Mutating a minibinder against a DUF6898 protein

The target is a DUF6898 domain-containing protein from Alphaproteobacteria: MSDATGSDDGDWEAIIEFRRIGTALQVIAIDPETGREVSMVGDPRLSRHELGRLAAQKLRYVLTKHADQSNG

The starting minibinder is: QLFNFNFSKEERKVIYEYMKSAYREMMELLKKPGKSIEEITKKLIDKYLTGLSDDPELIKKAKKFLNEVYKEFGKDPLTAIDMGYEIAKDLANQ

The target's site spans strands carrying I21, A24, M40 and V41, loops carrying T23 and D43 to L46, and a helical stretch from E50 to K65. All structures and effects described here are computed predictions and may not reflect real binding. Each candidate mutates the reference, the best binder up to that point.

L78R+D82P, compared with the starting reference, produces much looser predicted binding. Binder L78 rests against target V41 and D43, while binder D82 touches M40, hydrogen-bonds to the V41 backbone and forms a salt bridge with K58. The candidate has no reliable pose. Proline cannot supply those polar bonds and probably disrupts the binder's fourth helix.

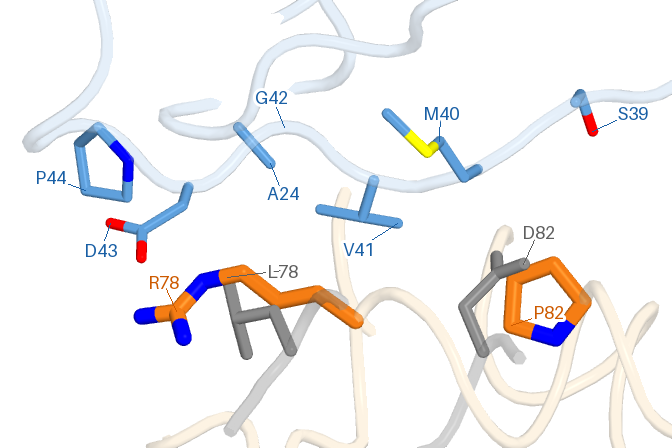
L78R+D82P near target M40, V41 and D43, with old side chains gray, new ones orange and target residues blue. Here and below, any dashes link polar atoms that lie close in one sampled model; a bond that most other predictions lack is treated as absent in the text.

Next, L30R+L78Y versus the reference: the candidate is predicted to bind much more weakly. Binder L30 touches target A24 and shares a backbone hydrogen bond with T23. The model cannot place the candidate with confidence, perhaps because larger, more polar side chains fit poorly in these leucine sites.

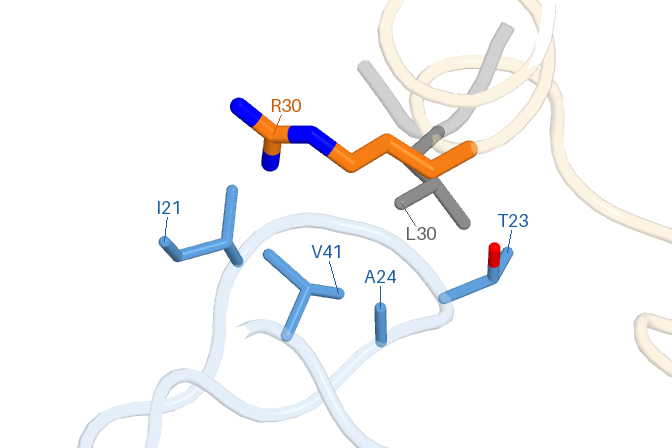
L30R near target I21, T23, A24 and V41.

For I37L+D76H, the computed outcome is positive for binding. Binder L37 trades target A24 for T23, keeping P44 and R45. Binder D76 sat near the like-charged target D43, whereas H76 touches L46 and hydrogen-bonds to E50. Relieving that repulsion plausibly helps, though the mutations are not tested separately. This becomes the reference.

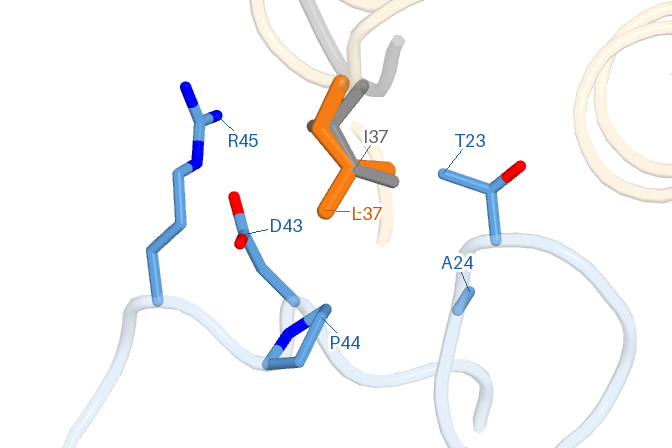
I37L near target T23, A24, P44 and R45.

F73S+T79L produces looser predicted binding than the reference. Shrinking binder F73 to serine gives up target Q57, and binder L79 keeps M40 but loses the L54 contact that threonine made. Binder H76 also loses its bond to target E50. Poorer coverage of the target helix may explain the drop.

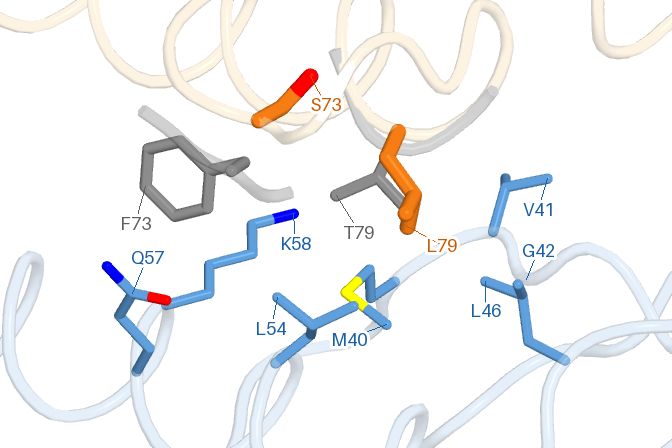
F73S+T79L near target M40, L54 and Q57.

Set against the reference, L37M+I87V is predicted to bind tighter. Binder M37 adds target A24 and D43 to leucine's contacts, suggesting that a long, flexible side chain suits these loops. Binder V87 still touches target Y61, and binder F73 gains M40 and L54. Although binder H76 loses its hydrogen bond, the pair is carried forward.

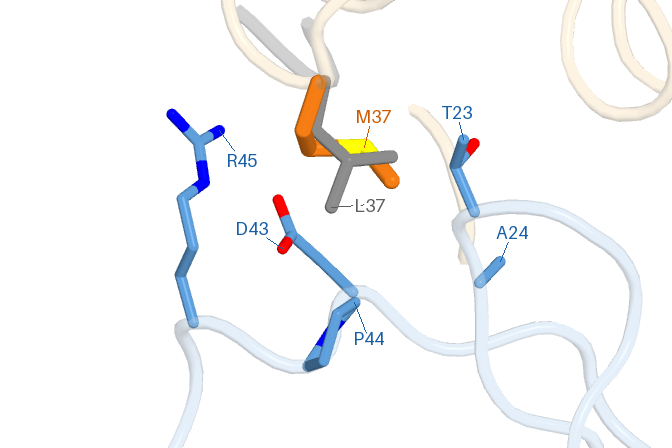
L37M near target T23, A24, D43, P44 and R45.

The computed outcome for E38L+L78K is strongly negative for binding, with no dependable pose. Binder E38 only grazes target R45 in the reference, so suspicion falls on putting a charge at binder position 78, beside hydrophobic target V41.

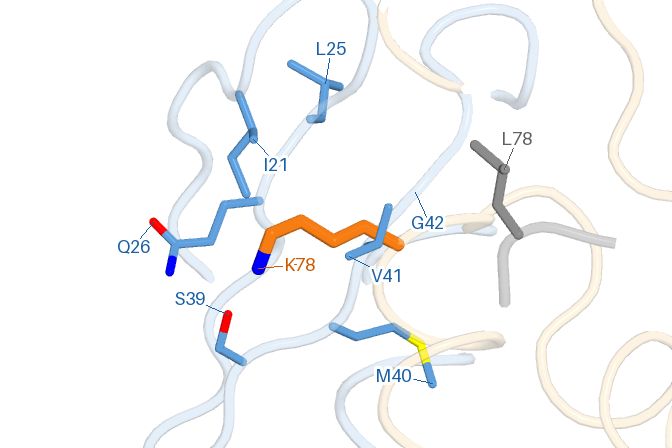
L78K, laid onto the reference pose, near target I21, M40 and V41.

T79V+D82S gives far looser predicted binding, and the pose is uncertain. Valine is about the size of binder T79, which touches target M40 and L54. Serine, however, lacks the charge that pairs binder D82 with target K58, making it the likelier cause.

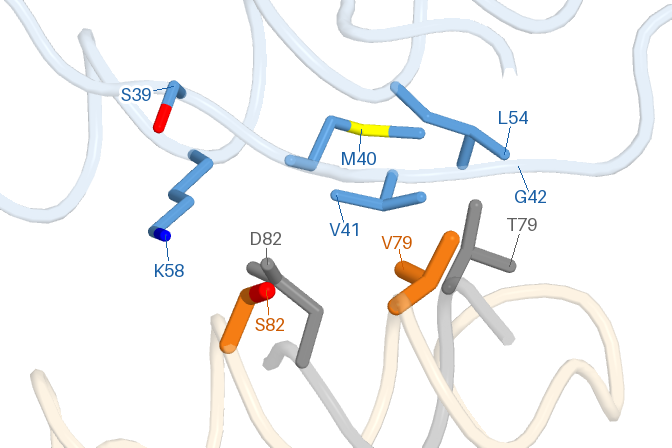
T79V+D82S near target M40, V41, L54 and K58.

Next to the reference, E86L+D90I is expected to bind more weakly. Binder E86 lies against target K58, Y61 and V62, and binder D90 hydrogen-bonds to Y61 and touches K65. Both replacements lose Y61, the pose shifts, and binder L30 loses its backbone bond to target T23. This lysine-flanked patch seems to prefer acidic partners.

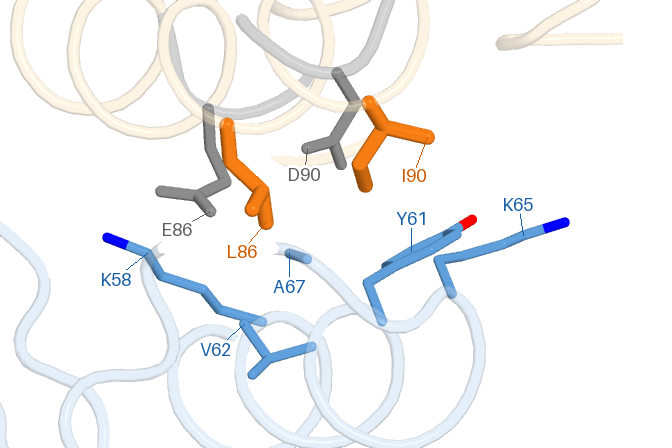
E86L+D90I near target K58, Y61, V62 and K65.

For F73K+E86R, the prediction is strongly negative for binding. The mutations remove binder F73's ring from target M40, L54 and Q57 and reverse binder E86's charge beside target K58. No trustworthy pose emerges, plausibly through lost packing and electrostatic repulsion.

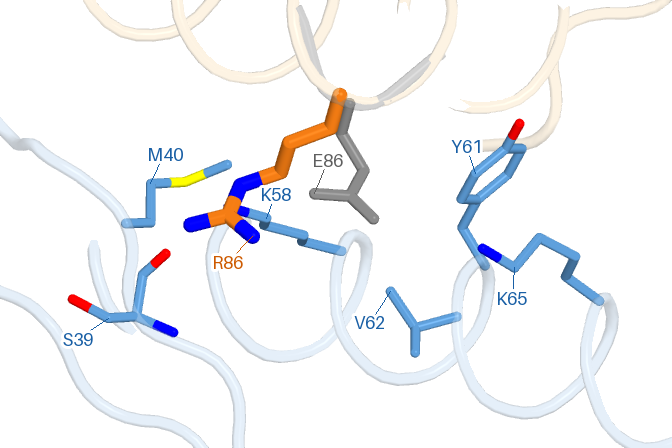
E86R, laid onto the reference pose, near target K58, Y61, V62 and K65.

M37R+E72Q produces much looser predicted binding than the reference. Binder R37 forms a salt bridge with target D43, but sits near the like-charged R45 and loses A24. Binder Q72 only brushes target Q57, where E72 made a backbone hydrogen bond, and binder L30's backbone bond to T23 disappears. The new salt bridge apparently cannot repay these losses.

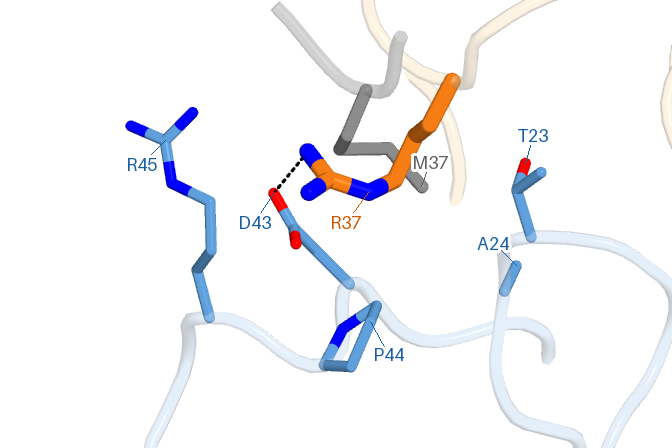
M37R near target T23, A24, D43, P44 and R45.

Against the reference, L30S+D82K is predicted to bind far more weakly and cannot be placed reliably. Serine strips hydrophobic bulk from binder position 30, beside target A24, while binder K82 would repel target K58. Every candidate replacing D82 has fared badly, though each carries a second mutation.

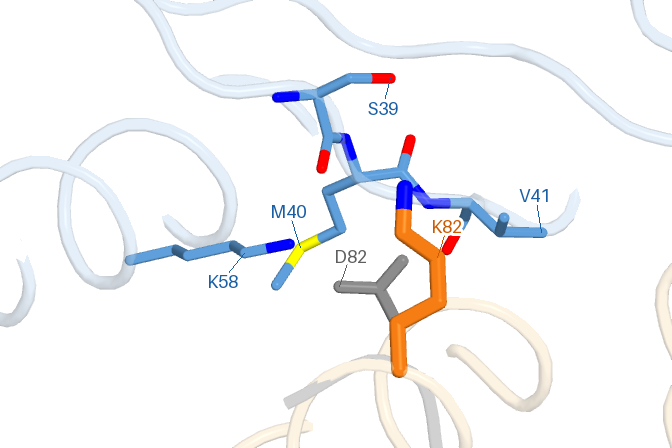
D82K, laid onto the reference pose, near target M40, V41 and K58.

With L30I+T79I, the computed outcome is positive for binding. Binder I30 keeps target A24 and the T23 backbone bond, adding I21 and further hydrogen bonding to T23. Binder I79 meets target M40 and L54 as threonine did, but without a polar hydroxyl. Binder K31 and I40 also gain target I21 and T23, respectively. Closer hydrophobic fit may explain the gain, and this becomes the reference.

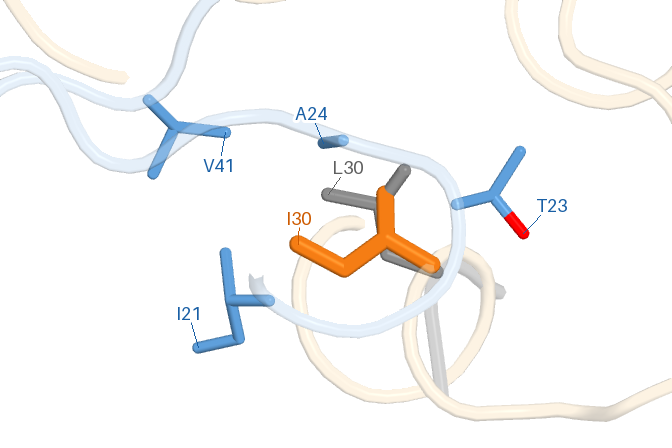
L30I near target I21, T23, A24 and V41.

M26I+H76N produces roughly equivalent predicted binding, so the reference stays. Binder I26 touches target V41 just as methionine did. Binder N76 keeps target L46 and adds a hydrogen bond to D43, while binder L2 and K31 lose target Y61 and I21. These changes may cancel.

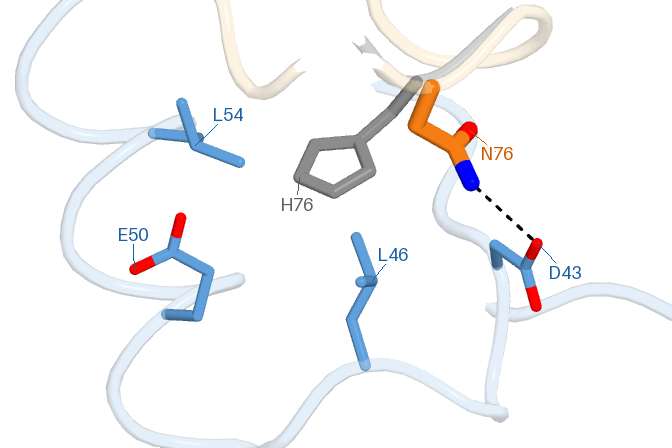
H76N near target D43, L46, E50 and L54.

Compared with the reference, M26A+E38M is expected to bind much more weakly. Binder A26 no longer reaches target V41, and M38 makes no lasting contact. Binder M27 and I30 pick up V41, but I30 loses its backbone-to-backbone bond with target T23, and binder M37 loses T23 and R45. Position 26 probably needs bulk to hold this arrangement.

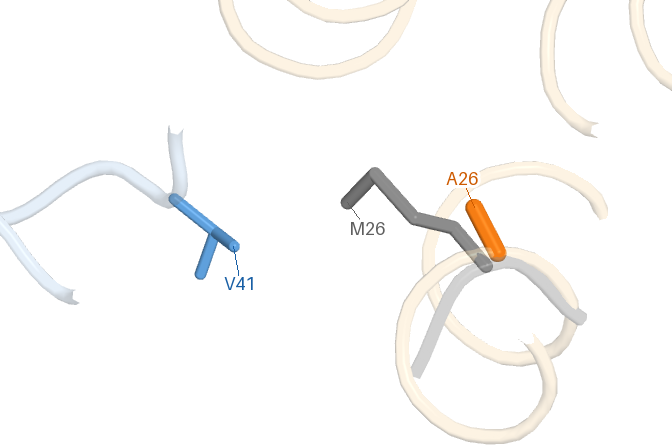
M26A near target V41.

The modelled outcome for I40F+V87P is strongly negative for binding, with no credible pose. Binder I40 touches target T23, and binder V87 touches Y61. Phenylalanine may crowd the former site, while proline probably distorts the binder's fourth helix.

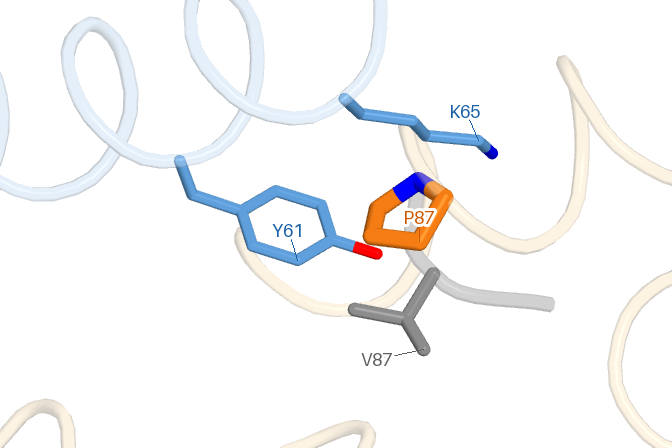
V87P near target Y61 and K65.

K32H+I79V yields about the same predicted binding, and the reference stands. Binder position 32 only skims target T23 with either residue, and binder V79 keeps M40 and L54. Valine's apparent acceptability here points to D82S as the main problem in T79V+D82S.

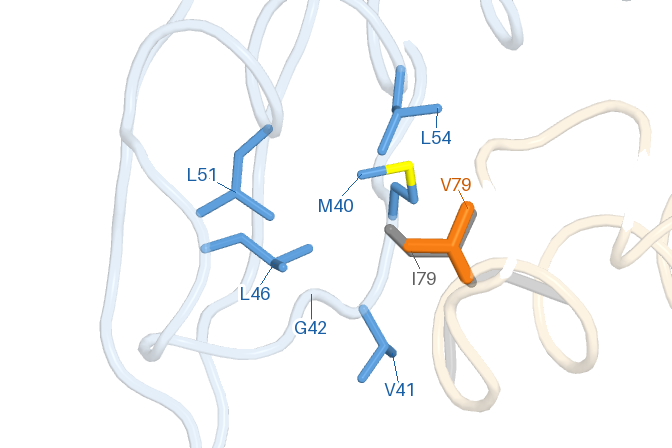
I79V near target M40, V41 and L54.

The best design carries L30I+I37M+D76H+T79I+I87V and is predicted to bind far better than the start: QLFNFNFSKEERKVIYEYMKSAYREMMELIKKPGKSMEEITKKLIDKYLTGLSDDPELIKKAKKFLNEVYKEFGKHPLIAIDMGYEVAKDLANQ

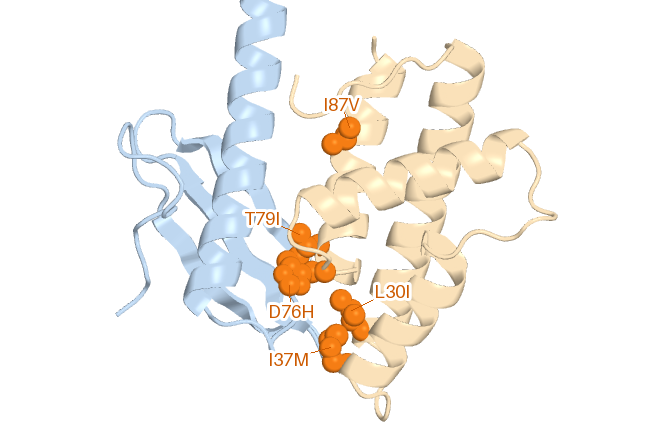
The final complex, with the target pale blue, the binder pale orange and side chains that differ from the start as orange spheres.

What does this target want? Since the mutations come in pairs, single-position preferences are inferences. The predictions favor hydrophobic side chains over the target's strands and loops: methionine or isoleucine at binder position 26 and leucine at 78 against V41, isoleucine at 30 against I21 and A24, and methionine at 37 across T23 and D43 to R45. They also favor keeping the backbone bond between binder position 30 and target T23.

Toward the target's helix, they favor binder F73 against L54 and Q57, isoleucine or valine at 79 against M40 and L54, and histidine or asparagine at 76 beside L46. Binder D82, E86 and D90 supply acidic partners for the K58, Y61 and K65 face, with M83 and V87 covering Y61. The predictions disfavor positive charge at binder positions 30, 37, 73, 78, 82 and 86, very small side chains at 26, 30 and 73, and proline in the fourth helix.